# Reshaping a minibinder against a PTS EIIB domain

Our target is a PTS EIIB type-3 domain-containing protein from Bacillota.

Target sequence: MYRVAIICSFSISAKNICHVLQEEIEKKQLNIEVEAFHTEDCSKVIGNYDLVLLMPQIRYNFKNISKLLKPIETKVITNEQINHINDLLDVIIESKEQCKK

Starting binder: LIYLIKYLFELIDEIMYIIFKKIDDKLDKYLKKEFKKLKKLLGSEESEEELEKKVAKAKIKIYSKLEKIAEYIKKKIFIIIIKIYNN

Backbone model:
Amino acid sequence: MYRVAIICSFSISAKNICHVLQEEIEKKQLNIEVEAFHTEDCSKVIGNYDLVLLMPQIRYNFKNISKLLKPIETKVITNEQINHINDLLDVIIESKEQCKK
Amino acid sequence: LIYLIKYLFELIDEIMYIIFKKIDDKLDKYLKKEFKKLKKLLGSEESEEELEKKVAKAKIKIYSKLEKIAEYIKKKIFIIIIKIYNN
Repeated sequence: MYRVAIICSFSISAKNICHVLQEEIEKKQLNIEVEAFHTEDCSKVIGNYDLVLLMPQIRYNFKNISKLLKPIETKVITNEQINHINDLLDVIIESKEQCKK
Repeated sequence: LIYLIKYLFELIDEIMYIIFKKIDDKLDKYLKKEFKKLKKLLGSEESEEELEKKVAKAKIKIYSKLEKIAEYIKKKIFIIIIKIYNN
């Protein structure tokens, strides 16, 4: 199971993104889990997740979160990916395939 | 109406980004200095990586408090706009 954490700033939109992603994951029968976390709780991701995605409004925190969660792969979501959820899913799938190698 | 709300939220996010970008280096230097003082006083030996993680964790906590304020403002703006539009 490839586990993805999405980190956000109390925004309800991160939960909506997780829901839409989960529907597409189930439709395509992918072995991927997605869960939303608040930045305050990002240390709970350590040891439990394979990929961390940051909402663009907290991108200033990328260096800090990446250092805290090292060696977990951390990426910032773009606004285009939020508007085109299949592009975001493609990023997750690509990261999963690189992790297997 | 939807575009107005989206624009205002994006403006708030850009203001927060500018503020955090300006203070990030100052916070980084200040926290590193304070943690190094504590390391010396307590006689502990920490690697540079452990120090960087402590600084990062402290900055995340500080920024999280400011993020809560920004999200509260967004919620208030949304409620006010919806009330005005429905009247």

Every structure and binding effect we discuss is computed, and none has been tested experimentally.

## L41E/K59Q/K61M

According to the prediction, L41E/K59Q/K61M makes the binder better at holding the target. On the binder's second helix, M61 lies against target E40, where lysine had no lasting contact. Q59 stays against target N64 but loses lysine's hydrogen bond, while binder D24 gains one to that asparagine. Binder K53 also bonds to the target's K70 backbone, and position 41 stays off the interface. We cannot divide the credit, and all three swaps enter the baseline, our best design so far.

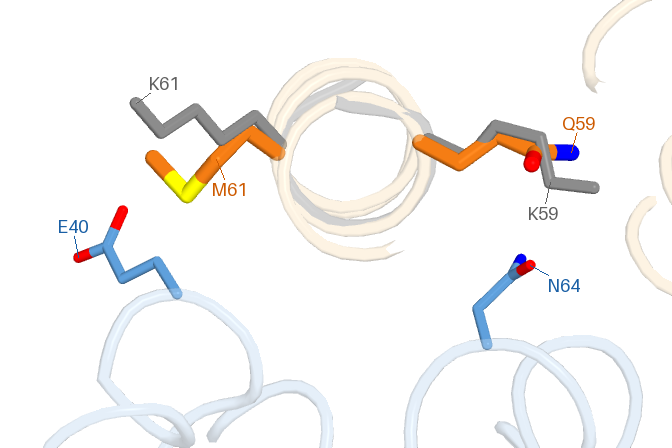
K59Q and K61M beside target E40 and N64, with old side chains gray, new ones orange and target residues blue. In every panel, a dashed line is a polar contact in that particular model; only those that persist from model to model count as bonds in the text.

## F9S/Q59K/F78K/Y85H

Applied to this binder, F9S/Q59K/F78K/Y85H is predicted to be detrimental to binding. Lysine 59 recovers its hydrogen bond to target N64, but binder D13 and K53 lose target Q57 and K70, respectively. The other swaps replace aromatics outside the interface, perhaps disturbing the binder's own packing. The baseline stays.

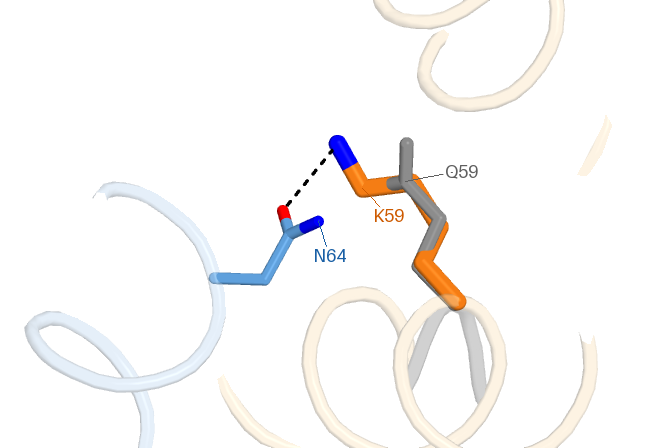
Q59K beside target N64.

## Y17F/K53Y/I60M/K68E

Provided Y17F/K53Y/I60M/K68E is present, we expect the binder's hold to loosen sharply. Binder I60 nestles among target C42, N64, I65 and L68; methionine keeps only L68 and shifts toward T39 and N61. K68E gains a hydrogen bond to target H38 but turns a salt bridge with target E40 into a meeting of like charges. Y53 trades the target's K70 backbone for L68, while F17 keeps tyrosine's partners. The altered fit and charge reversal are plausible culprits, and we keep nothing.

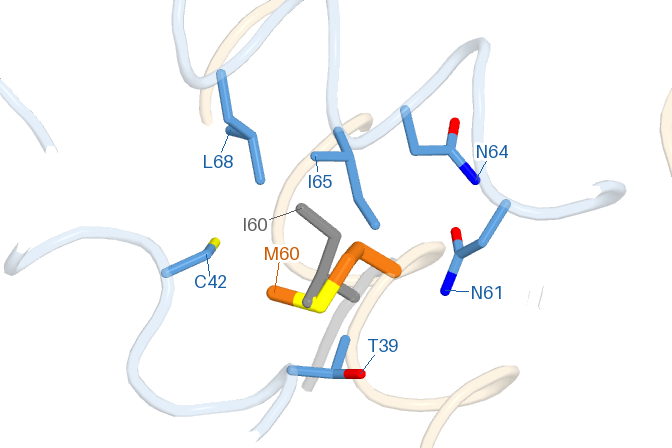
I60M among target T39, C42, N61, N64, I65 and L68.

## K26P/D28E

Owing to K26P/D28E, the modelled complex strengthens. On the first helix, D28 forms a salt bridge with target K67. Glutamate, one carbon longer, reaches target K63 as well, which may explain the gain. P26 makes no steady target contact, though proline could reshape the helix. Both swaps join the baseline.

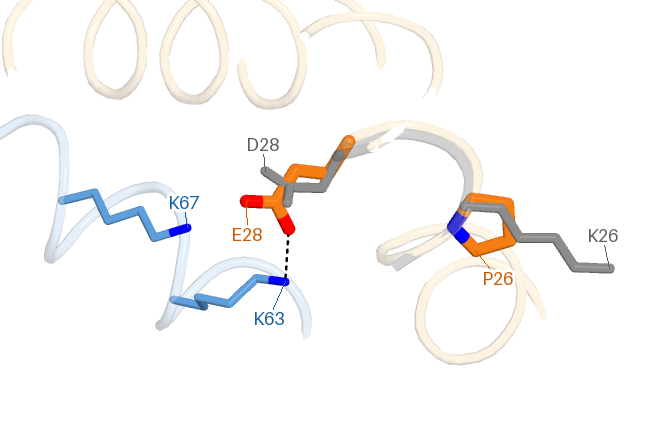
D28E and K26P with target K63 and K67.

## I12V/D24E/E28D/Q59K

According to the prediction, I12V/D24E/E28D/Q59K leaves the binder worse at holding the target. Binder D24 pairs with target K63 and hydrogen-bonds to N64; glutamate merely grazes N64. Shortening binder residue 28 loses both target lysines, and binder D25 also lets go of K63. K59 regains its bond to target N64, and V12 is off the interface. Acid length seems to matter, so the baseline stands.

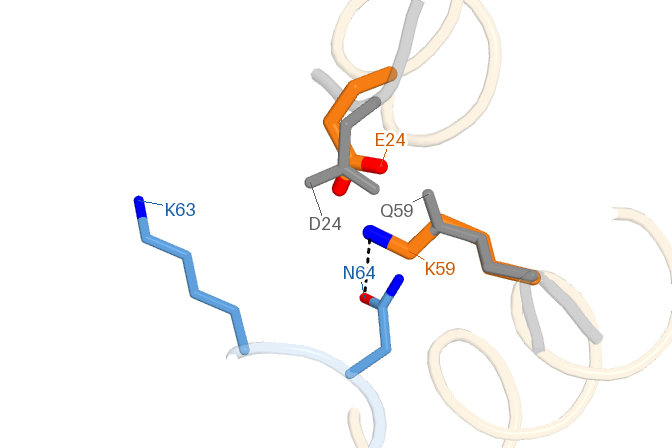
D24E and Q59K beside target K63 and N64.

## D24E/Q59A

Applied to the baseline, D24E/Q59A is predicted to hurt binding. Again E24 loses aspartate's salt bridge and hydrogen bond, now just brushing target Y60 and K63. Alanine 59 hardly reaches target N64, where glutamine rests comfortably. Either loss could be responsible, and we discard both swaps.

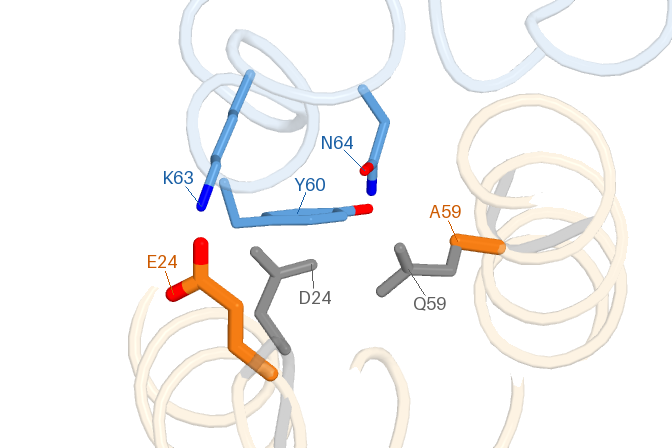
D24E and Q59A near target Y60, K63 and N64.

## D24S/E28Q

With D24S/E28Q present, the computed hold loosens. Both swaps remove a negative charge facing the target's lysines. S24 has no lasting contact, Q28 only skims target K67, and binder D25 loses target K63. Polarity alone appears insufficient here, so we retain the acids.

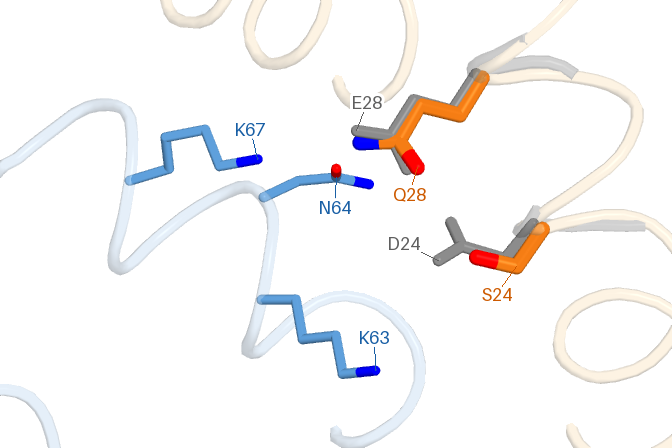
E28Q and D24S near target K63, N64 and K67.

## D24Q/P26E/K57L/Q59A

Owing to D24Q/P26E/K57L/Q59A, the complex is predicted to weaken. Q24 bonds to the target's Y60 backbone in place of K63 and N64. Binder D25 and E28 lose their salt bridges, though E28 finds target N64. L57 settles more fully against target L68, A59 scarcely meets N64, and position 26 remains out of contact. The vanished charge pairs probably outweigh the gains, and the baseline is unchanged.

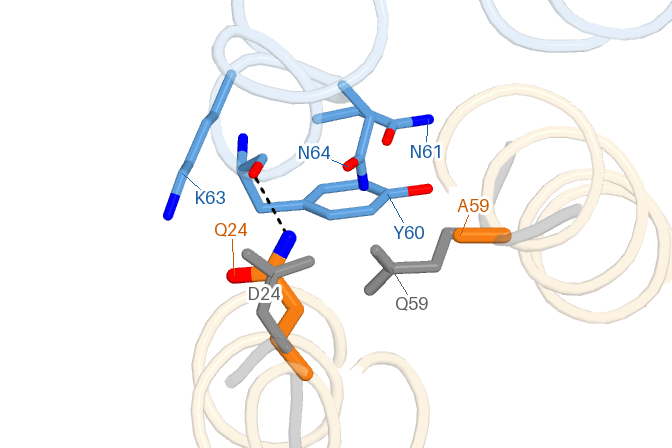
D24Q and Q59A near target Y60, N61, K63 and N64.

## K21T/E34K/S64A

According to the prediction, K21T/E34K/S64A makes the binder no better or worse at holding the target. Alanine 64 rests against target E40 as serine does, suggesting the hydroxyl is dispensable. T21 picks up a faint touch on target Y60, and position 34 stays clear of the target. We keep the existing baseline.

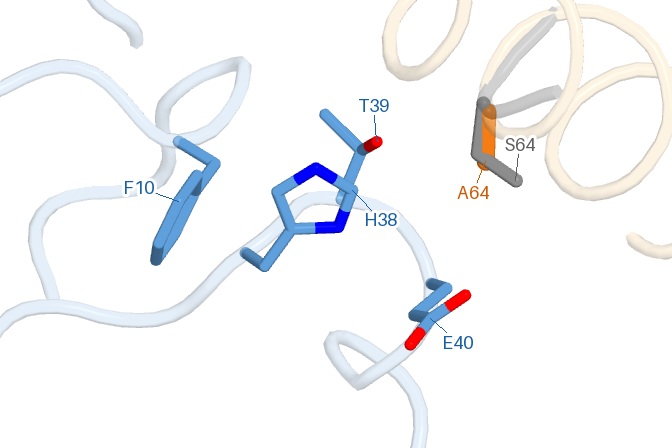
S64A near target F10, H38, T39 and E40.

## D25W/Y63S

Applied to this binder, D25W/Y63S is predicted to impair binding. Tryptophan gives up D25's salt bridge to target K63 and finds no replacement. On the second helix, Y63 lies against target Y60 and N61; serine still meets Y60 and hydrogen-bonds to N61, but offers much less surface. Lost charge, lost bulk or both could explain it. Neither swap stays.

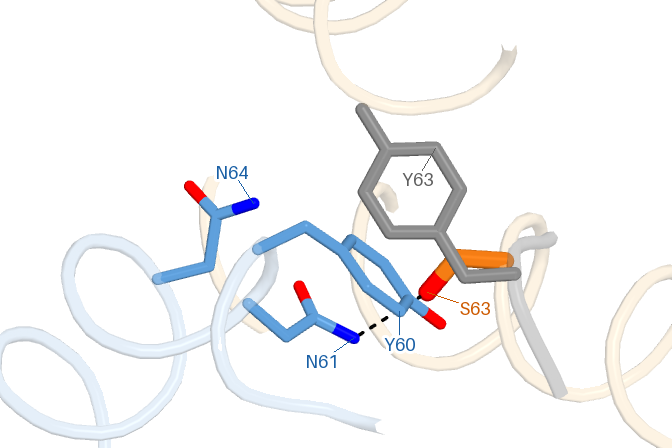
Y63S beside target Y60, N61 and N64.

## L11I/K21T/S64A/K65P

Provided L11I/K21T/S64A/K65P is present, the hold is expected to tighten. T21 lightly touches target Y60, and A64 now only brushes target T39 and E40. Binder I60 regains target C42 and binder K53 the K70 backbone, although binder K32 approaches the like-charged target K67.

Since K21T and S64A just appeared in a neutral step, our attention turns to I11 and P65. Neither has a steady target contact, so any benefit is probably indirect, perhaps through helix shape. All four swaps enter the baseline.

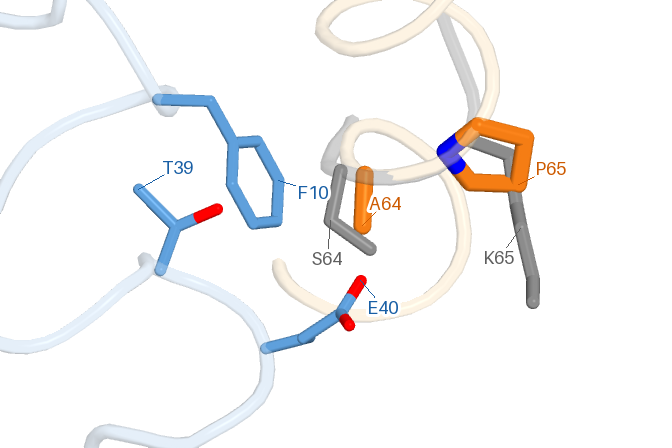
S64A and K65P near target F10, T39 and E40.

## M16F/K53M/I60T/K68A

Owing to M16F/K53M/I60T/K68A, the predicted complex weakens greatly. The binder can no longer be placed reliably, so we can reason only from the old contacts. Threonine puts a smaller, polar group where I60 meets a largely hydrophobic target patch. M53 cannot make lysine's side-chain bond to the target's K70 backbone, and A68 cannot pair with target E40. F16 replaces a methionine that only grazes target Y60. We cannot single out a cause, and the baseline stays.

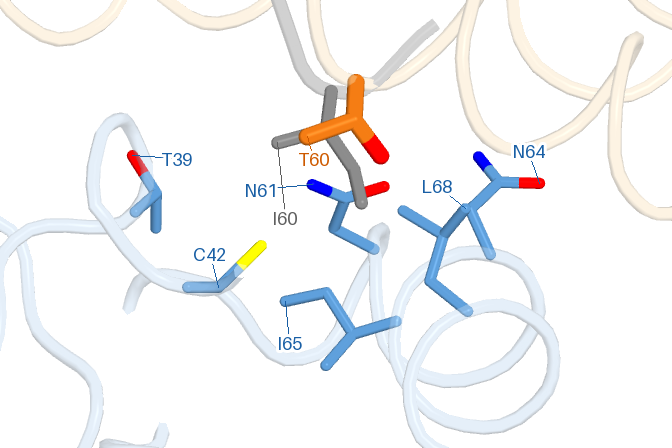
I60T with target T39, C42, N61, N64, I65 and L68.

## L1S/L42N/K57L

According to the prediction, L1S/L42N/K57L leaves the binder about as good at holding the target. Leucine 57 leans on target L68 just as lysine does, so a hydrocarbon stretch seems sufficient there. Binder positions 1 and 42 are away from the interface. Binder I60 slips off target C42, while the like-charge encounter with target K67 disappears. We carry nothing forward.

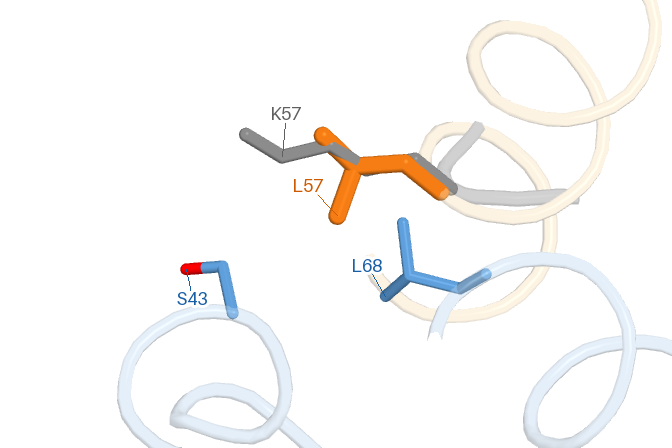
K57L beside target S43 and L68.

## F20W/M61I/Y63N

Applied to this binder, F20W/M61I/Y63N is predicted to be severely detrimental. W20 and N63 both still meet target Y60, but N63 loses tyrosine's contact with target N61, and branched I61 loses methionine's with target E40. Binder D24 and D25 also part from target K63. A larger ring on one helix and a smaller side chain on the other may shift how the binder sits. We keep the baseline.

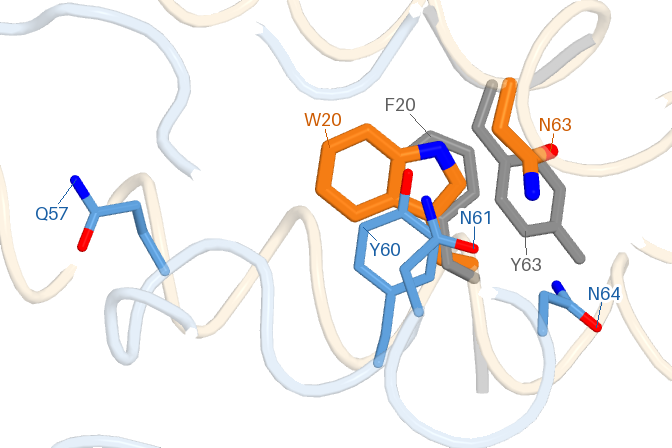
Y63N and F20W near target Q57, Y60, N61 and N64.

## E34K/Y85H

With E34K/Y85H present, the computed hold stays about the same. Neither position engages the target before or after, which probably explains why even a charge reversal passes unnoticed. The baseline remains.

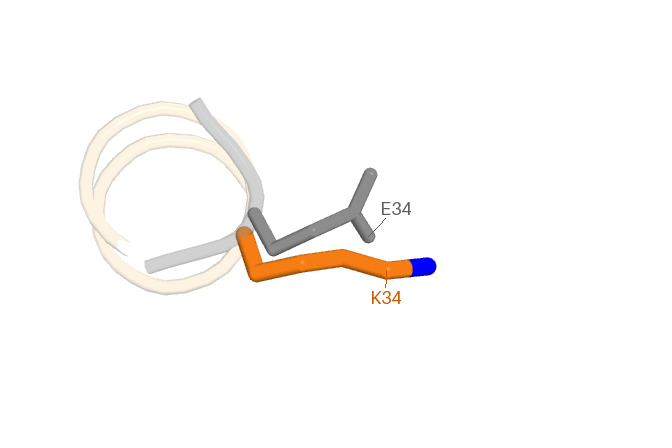
E34K, with no target residue close enough to draw.

## A64G/E67L

Owing to A64G/E67L, the modelled complex weakens substantially. Binder E67 hydrogen-bonds to target T39 and Y60 and rests against S9. Leucine still touches S9 and Y60 but cannot supply those bonds. Glycine 64 loses alanine's light contacts and may loosen the helix, while binder E71 leaves target F10. The lost polar anchor is a likely cause, though we have not isolated it. Neither swap is kept.

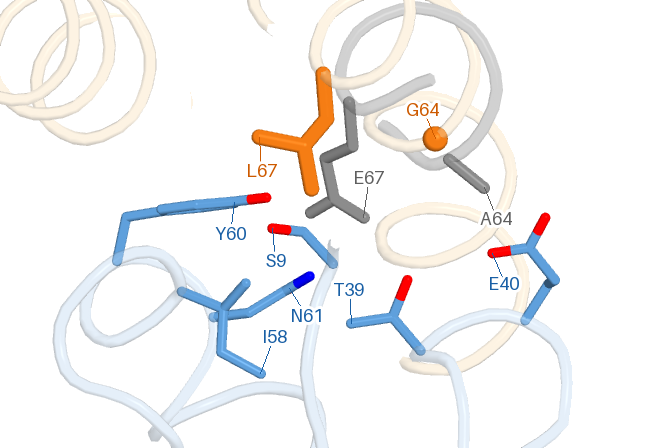
E67L and A64G near target S9, T39, E40, I58, Y60 and N61.

## The resulting design

Our best design carries L11I/K21T/K26P/D28E/L41E/K59Q/K61M/S64A/K65P. It is predicted to bind far better than the starting binder, with a confidently modelled interface.

Final binder: LIYLIKYLFEIIDEIMYIIFTKIDDPLEKYLKKEFKKLKKELGSEESEEELEKKVAKAQIMIYAPLEKIAEYIKKKIFIIIIKIYNN

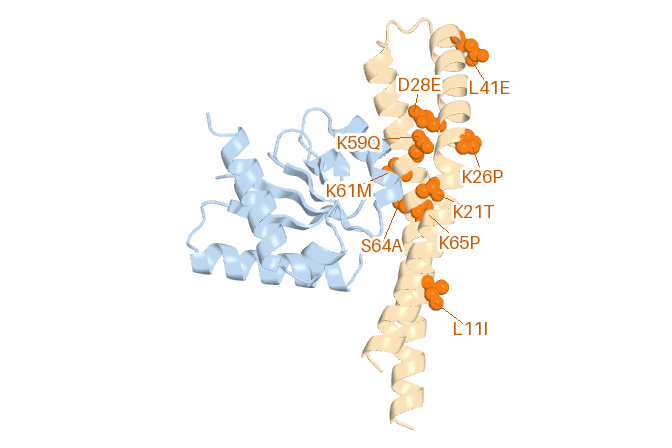
The final complex, with the target pale blue, the binder pale orange and side chains that differ from the start as orange spheres.

## What this target wants

The predictions favor an acidic stretch on the binder's first helix facing target K63 and K67: short aspartates at 24 and 25, and the longer glutamate at 28. Around target Y60, they favor keeping the binder's aromatics Y17, F20 and Y63.

On the second helix, they favor hydrophobic I60 against target C42, N64, I65 and L68, and E67 for hydrogen bonds to target T39 and Y60. Binder K68 and M61 meet target E40, Q59 rests on target N64, and K53 reaches the target's K70 backbone. Binder position 57 appears to accept lysine or leucine, and 64 serine or alanine.

Because the swaps come in groups, these preferences are inferences. With that caution, the predictions argue against neutralizing the acidic stretch, lengthening D24, replacing I60, shrinking Y63, stripping the polar group from E67 or placing an acid opposite target E40. They favor designs that preserve these charge pairs and the close fit beside them together.